# A nanobody interface on a Streptomyces YciI family protein

The target was a YciI family protein from Streptomyces, possibly a single domain of it. The binder was a 122-residue nanobody, numbered sequentially rather than by an antibody scheme.

Target: MAKFMFLLYEDETPYIDGGDDYNNQMGKLHGEFVAANQPAVIDGHGLQLTSSACSVREGVVHNTPFAESPHPLGGYYLVEAPDMAAAVELAKRVPVVNGGVEVRPIETFEGGR

Starting nanobody: DVQLVESGGGSVQAGGSLRLSCAASGRTSGIKLKAWFRQAPGKEREFVVAIILIFGYESYADSVKGRFTISVDNAKDTVYLQMNSLKPEDTAVYYCAAGRGFRIRQEDASYWGLGTQVTVSS

The two are predicted to dock like this:
């Protein structure tokens, strides 16, 4: 078993425009994803909108996400799967909005307790 | 860090109802999952029900589905277990558990209560 980061890149506009109804519906879809794939999904977080983002480059603070994108980083999952192919198949089930999921293996360097 | 205290256990006849409470205190802000497990005499601890708080997703063991209902009061950091149509097989110590991730497994729970006894007589 190996660990993977799922980085969810999404269009924010539906979350902003759709109000509570849209946000609750997406929450339900993510809950269903996590539940249907127990115990593979270890943890995760949704991020606040990019309007709350700061980036630091060479010690300089910018009140923006690191890169401009139509699909900014919106959240992540920490996942356990037997290999990259299995992780990718699982990633296809993530309910992303007008974007996608980057699957990145997690280094086990310094992973001891 | 986080303390969980169960209450509401007791003795009832088969067919009866009980409502368990689990109050959490301390640094509760990172808790993502709350659950109930139970352990009957001579048996291993078993899953009863869990809720993934941010999604409101409830997962029930087959043996209790339709009879037990989990609910939460986030303002009080308290989770409840409504147990209806109780059977002698439900006799156990009921444990409240909390986790900081999404896995619904005993070994992934970060915090445990001391348990409350539920006894269901024929």
């Amino acid at each position: 078993m190996a660990k993977f980061m799922f980085l969810l890149y999404e269009d924010e506009t539906p979350y902003i425009d759709g109000g509570d109804d849209y946000n609750n519906q997406m929450g339900k879809l993510h809950g269903e994803f996590v539940a249907a794939n127990q115990p593979a999904v270890i943890d995760g977080h949704g991020l606040q909108l990019t309007s709350s983002a700061c980036s630091v480059r060479e010690g300089v603070v910018h009140n923006t996400p690191f890169a401009e994108s139509p699909h900014p980083l919106g959240g992540y999952y920490l996942v356990e799967a037997p290999d990259m192919a299995a992780a990718v198949e699982l990633a296809k089930r993530v309910p992303v909005v007008n974007g996608g999921v980057e699957v990145r293996p997690i280094e086990t360097f310094e992973g001891g307790r | 860090d986080v303390q969980l205290v169960e209450s509401g256990g007791g003795s009832v006849q088969a067919g009866g109802s009980l409502r368990l409470s689990c109050a959490a205190s301390g640094r509760t802000s990172g808790i993502k999952l709350k659950a109930w497990f139970r352990q009957a005499p001579g048996k291993e601890r078993e899953f009863v029900v869990a809720i993934i708080l941010i999604f409101g997703y409830e997962s029930y063991a087959d043996s209790v589905k339709g009879r037990f209902t989990i609910s939460v009061d986030n303002a009080k950091d308290t989770v409840y277990l409504q147990m209806n149509s109780l059977k002698p097989e439900d006799t156990a110590v009921y444990y409240c558990a909390a986790g900081r991730g999404f896995r619904i497994r005993q070994e992934d729970a970060s915090y445990w209560g001391l348990g409350t006894q539920v006894t269901v007589s024929s």

The site on the target comprised a helix face (G27 to A35), a loop (Q38 to V41) and a strand (I42 to G46), with Y77 and E80 nearby. All structures and binding outcomes here were model predictions, and experiments might show otherwise.

## The helix face and neighbouring strand

The first variant combined K32S and F55M. In CDR1, K32 had formed a salt bridge with target D43 and a hydrogen bond with H45; in CDR2, F55 had lain against target G27, H30, G31 and V34. The predicted verdict was a greatly impaired binder. No reliable pose emerged, and either substitution could have been responsible.

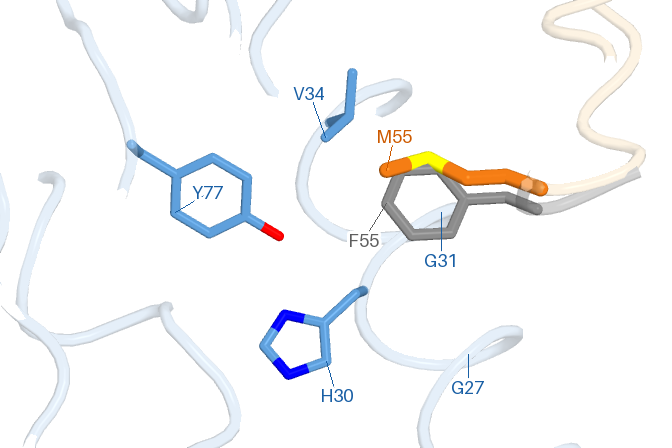
F55M near target G27, H30, G31 and V34, with the old side chain gray, the new one orange and target residues blue. Only one of the repeated predictions is pictured each time, with dashes for its possible hydrogen bonds; the description keeps to bonds found in a majority of the models.

F55L replaced the same helix-facing ring on its own. Binding was expected to be weaker. Leucine kept target H30 and G31 but missed G27 and V34. Glycines leave a helix surface flat and exposed, which a broad ring probably covered better.

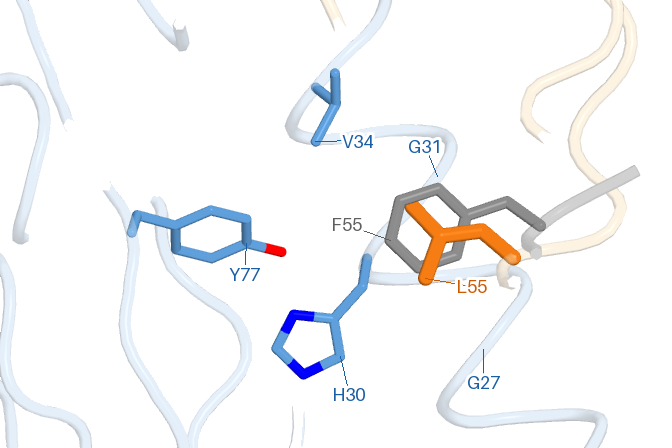
F55L beside target G27, H30, G31 and V34.

F102K and R103M changed CDR3. F102 had touched target V34, D43, G44 and Y77, with backbone hydrogen bonds to Q38 and I42. R103 had contacted target P39 and I42 and formed a salt bridge with E80. The prediction placed this variant far below the best design so far, without a dependable pose. Burying a charge, losing the salt bridge, or both may have been the cause.

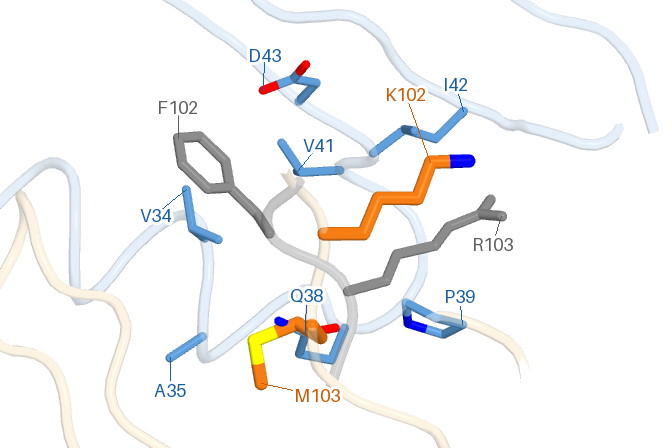
F102K and R103M laid onto the earlier pose, near target V34, P39, I42 and D43.

F55D put an acid in place of the ring covering the target's helix glycines. It performed much worse in the model and could not be placed with confidence. A short, charged side chain was probably costly to strip of water against this largely nonpolar patch.

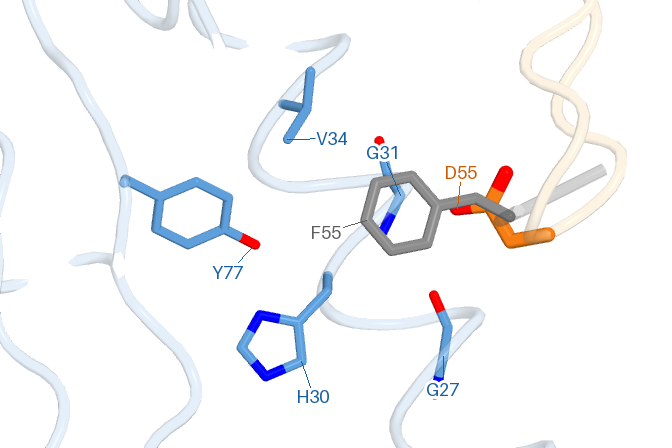
F55D laid onto the earlier pose, near target G27, H30, G31 and V34.

I31V in CDR1 and I54M in CDR2 changed residues with no lasting target contact. The computed verdict was an improved binder, and both were carried forward. V31 stayed clear, while M54 brushed target G44, H45 and G46. Methionine's reach may have helped, though neither substitution was tested alone.

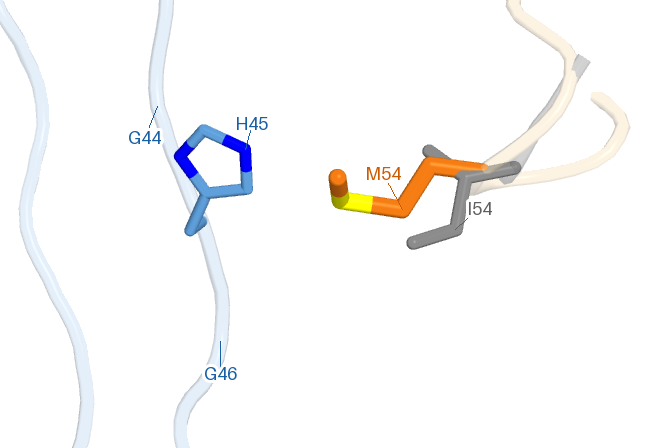
I54M near target G44, H45 and G46.

## CDR3 and its surroundings

F102L removed the ring lying among target V34, D43, G44 and Y77. Binding was predicted to tighten, and the substitution was kept. Leucine retained the backbone hydrogen bonds and the packing except at G44, while binder K32 packed less against target D43. A smaller hydrophobic side chain may have fitted the space more comfortably.

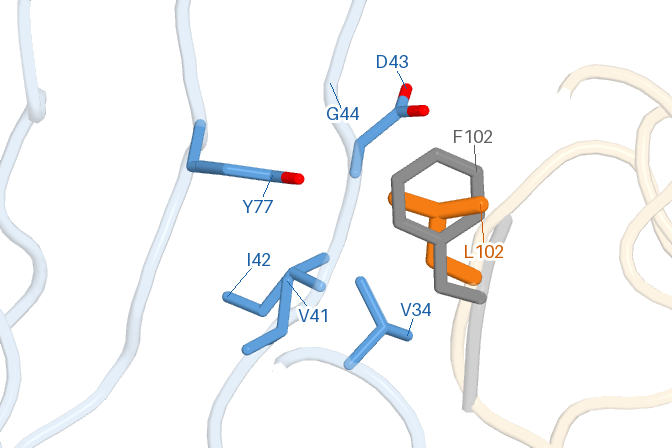
F102L among target V34, I42, D43, G44 and Y77.

R100N changed a CDR3 arginine that only grazed target D43. The model placed it level with the best design so far, and it was not adopted. Asparagine made the same faint contact, suggesting that the charge mattered little.

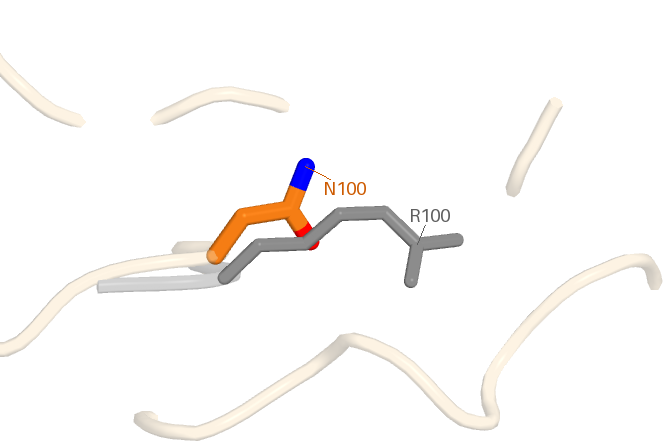
R100N, with no target residue close enough to draw.

L102Y came with R105W. The leucine had sat against target V34, D43 and Y77, and the arginine against P39. This variant performed far worse in the prediction, and its position on the target was uncertain. The added bulk may have crowded CDR3, but the two effects could not be separated.

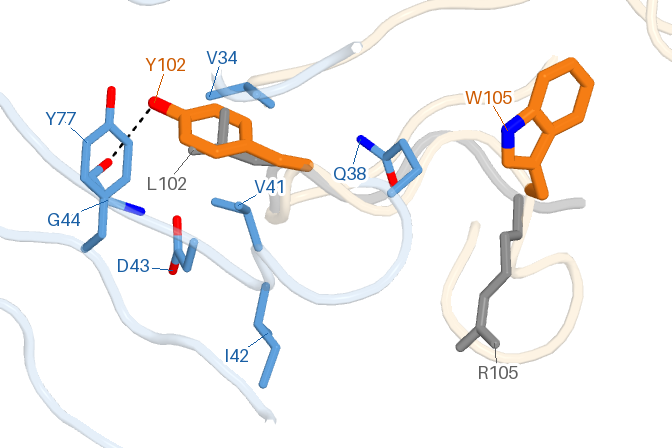
L102Y and R105W, with target V34, Q38, D43 and Y77.

Q106E altered a CDR3 residue with no persistent target contact. The predicted verdict was an equivalent binder, and Q106 stayed. Glutamate also remained off the target, which probably explained the indifference to its charge.

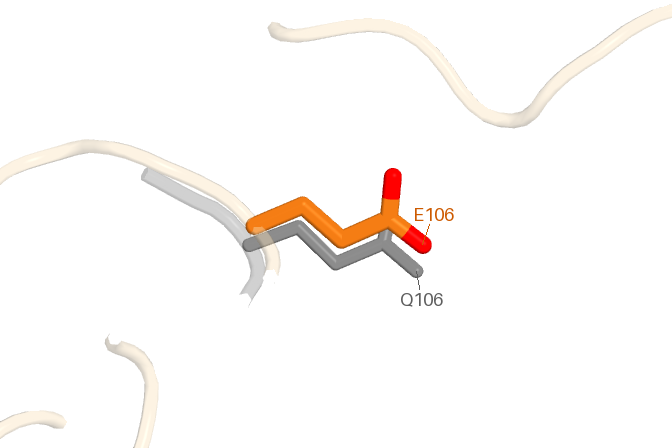
Q106E, with no target residue within drawing range.

## CDR2 on the helix, with CDR3 alongside

Y57D was paired with L102Y. In CDR2, Y57 had covered target G31, E32 and A35, while L102 had met V34, D43 and Y77. Binding was expected to be much weaker. D57 lost target E32, Y102 traded Y77 for packing and a hydrogen bond at G44, and binder F55 slipped off G27. Repulsion between D57 and target E32 may have added to crowding at 102.

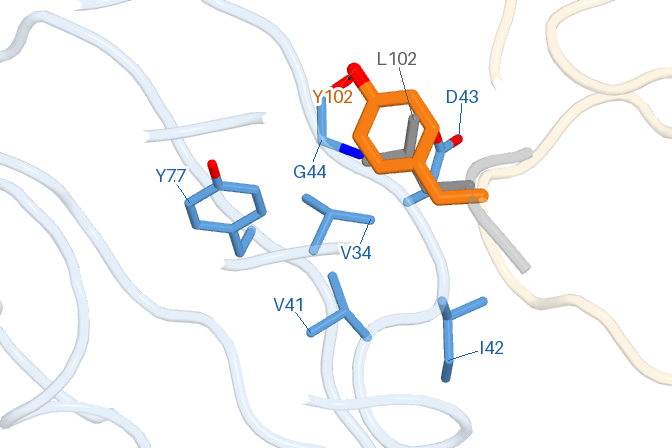
L102Y beside target V34, D43, G44 and Y77.

F55Y and L102I changed the ring then resting on target G27, H30 and G31 and the leucine beside Y77. The prediction put the pair far below the best design so far. Y55 exchanged target G27 for V34, I102 exchanged Y77 for V41, and binder R105 left P39. Both spots may have been sensitive to shape, although either substitution could have dominated.

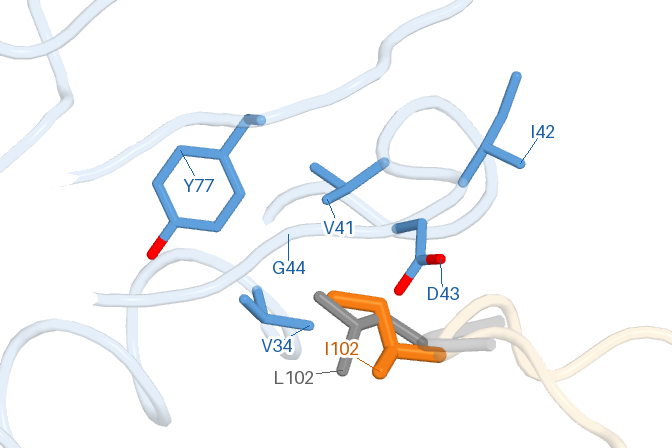
L102I among target V34, V41, D43 and Y77.

I52W and F55R replaced a CDR2 isoleucine touching target V34 and the ring over the glycines. The variant performed much worse in the model. W52 added target A35 and binder R103 gained a backbone hydrogen bond to I42, but R55 held only G27. Poorer coverage of the helix plausibly outweighed the gains.

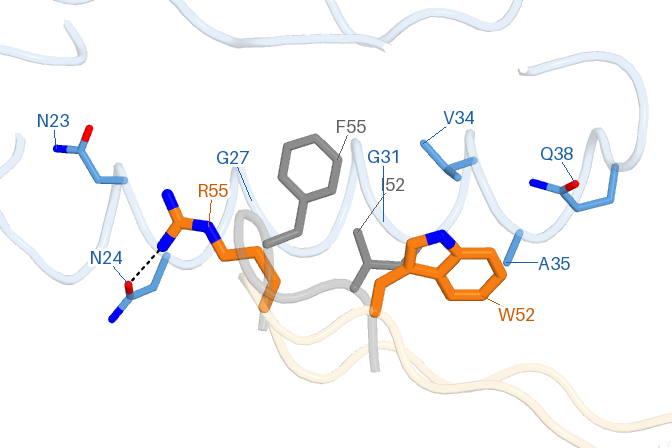
I52W and F55R near target G27, G31, V34 and A35.

## The loop around P39 and the interface rim

R103G and R105E removed arginines that both touched target P39, with R103 also pairing with E80. The computed verdict was a severely impaired binder. G103 only skimmed target Q38, V41 and I42, and E105 made no lasting contact, though binder F55 gained target Y77. Losing the salt bridge and the packing on the loop was a likely cause.

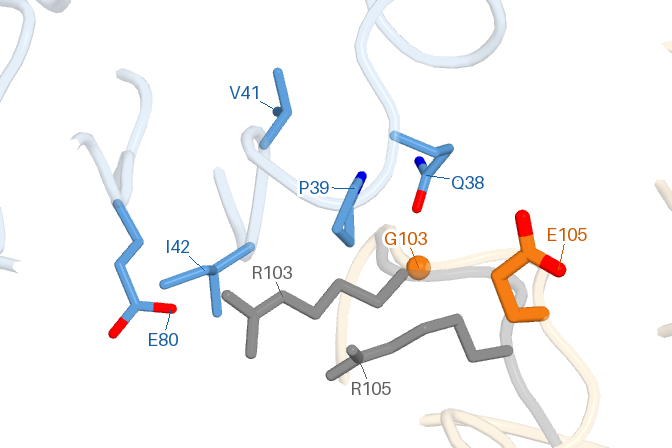
R103G and R105E near target Q38, P39, I42 and E80.

R100N and R105G changed the arginine grazing target D43 and the one lying on P39. Predicted binding was essentially no different, and neither was kept. G105 left the target, binder K32 regained packing on D43, and binder Y57 lost A35. R105 thus seemed dispensable, pointing to R103G or the added acid as the previous variant's problem.

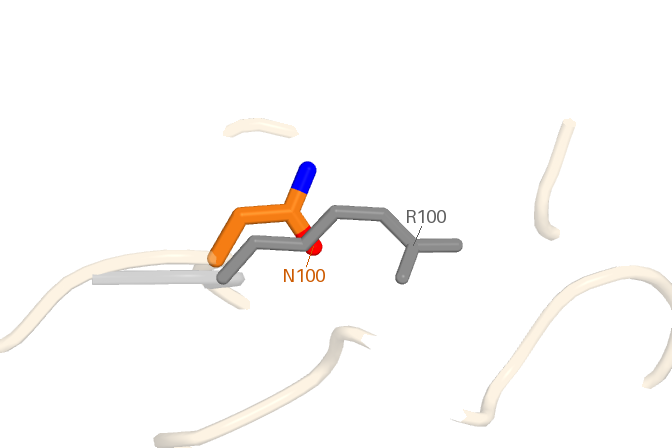
R100N, with no target residue near enough to show.

Y57H changed the ring over target G31, E32 and A35. It came out level with the best design so far in the prediction, and Y57 remained. Histidine touched the same residues, so a smaller ring apparently sufficed.

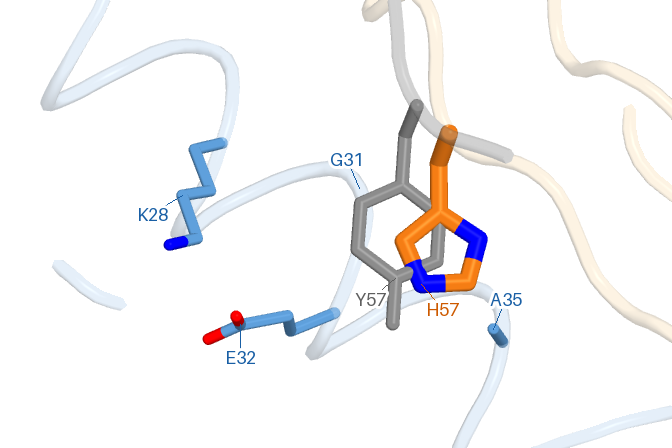
Y57H against target G31, E32 and A35.

R103G was combined with I104V. R103 had engaged target P39, I42 and E80; I104 had touched Q38 and made a backbone hydrogen bond with it. The modelled performance was far worse. G103 kept only faint contacts, and V104 still touched target Q38 but lost the hydrogen bond. The arginine again looked important, perhaps also because glycine loosened CDR3, though R103G was never isolated.

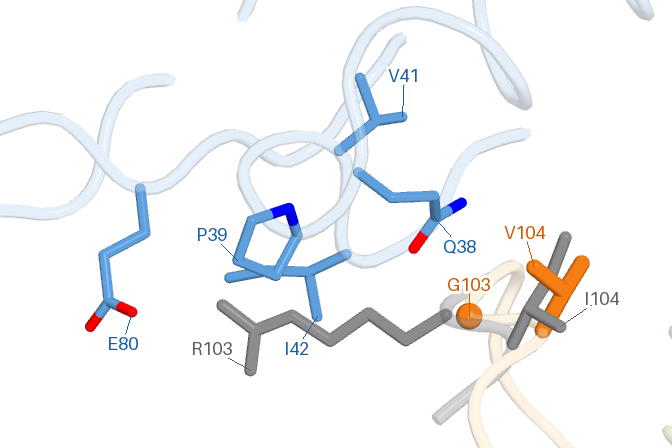
R103G and I104V near target Q38, P39, I42 and E80.

I104Y and A109L changed the isoleucine at target Q38 and a CDR3 alanine away from the target. The predicted verdict was an improved binder, and both were carried forward. Y104 kept its hold on Q38 and extended to target A35, while L109 made no steady contact. The ring's reach was a plausible reason, but an indirect effect of L109 remained possible.

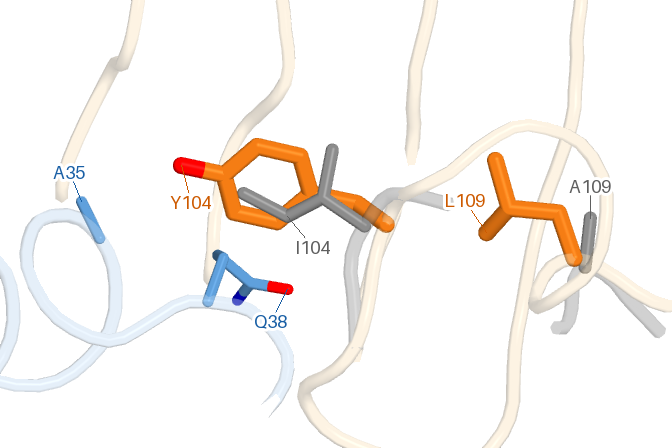
I104Y beside target A35 and Q38.

## The strand around D43

L102Y alone replaced the leucine against target V34, D43 and Y77. Binding was expected to weaken. Tyrosine kept those contacts, and both it and binder K32 hydrogen-bonded to the backbone of target G44. However, binder M54 lost target H45 and Y104 lost A35. The larger ring probably shifted neighbouring contacts, at a cost the new bonds did not repay.

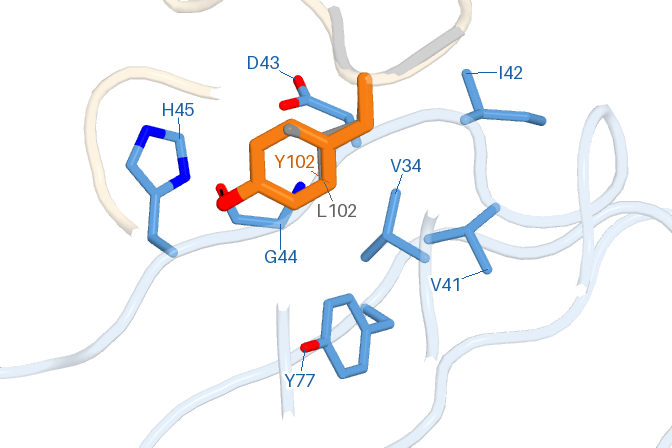
L102Y among target V34, D43, G44, H45 and Y77.

K32Y and L102F replaced the lysine engaging target D43 and H45 and the leucine beside V34. The prediction placed this variant below the best design so far. Y32 held target H45 but lost the D43 salt bridge, while F102 added V41 and G44. The lost charge pair may have hurt, but phenylalanine had already fared worse than leucine at 102.

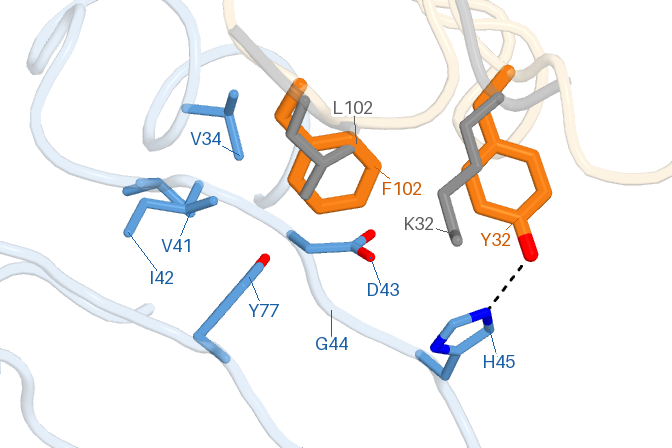
K32Y and L102F near target V34, D43, G44, H45 and Y77.

## What the target favors

The best design overall carried I31V, I54M, F102L, I104Y and A109L. It was predicted to bind far better than the start, with a confidently modelled interface.

Final nanobody: DVQLVESGGGSVQAGGSLRLSCAASGRTSGVKLKAWFRQAPGKEREFVVAIILMFGYESYADSVKGRFTISVDNAKDTVYLQMNSLKPEDTAVYYCAAGRGLRYRQEDLSYWGLGTQVTVSS

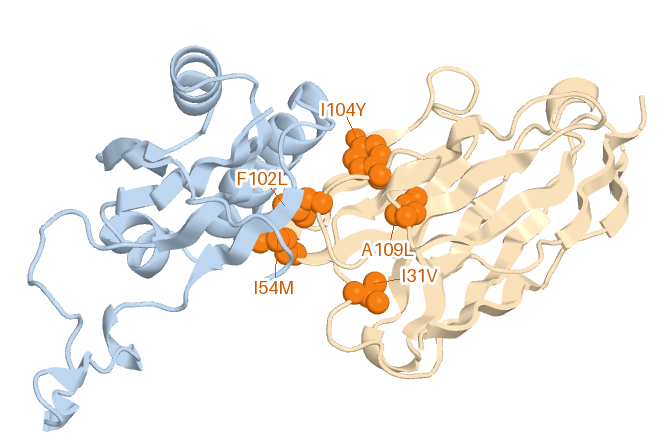
The final complex, with the target pale blue, the binder pale orange and changed side chains as orange spheres.

The predictions favored phenylalanine at binder position 55, lying flat on the target's helix glycines, and leucine at 102, fitted against target V34, D43 and Y77 while its backbone bonded to Q38 and I42. They also favored keeping K32 and R103 opposite target D43 and E80, although that evidence came from paired substitutions. M54 at target H45 and Y104 at A35 and Q38 each belonged to a favorable pair.

Position 57 accepted tyrosine or histidine, and the tested changes at 100 and 106 mattered little, as apparently did glycine at 105. The predictions argued against leucine or aspartate at 55, aromatic bulk at 102 and, less directly, glycine at 103. Extra contacts were no guarantee of better predicted binding when others were lost in exchange.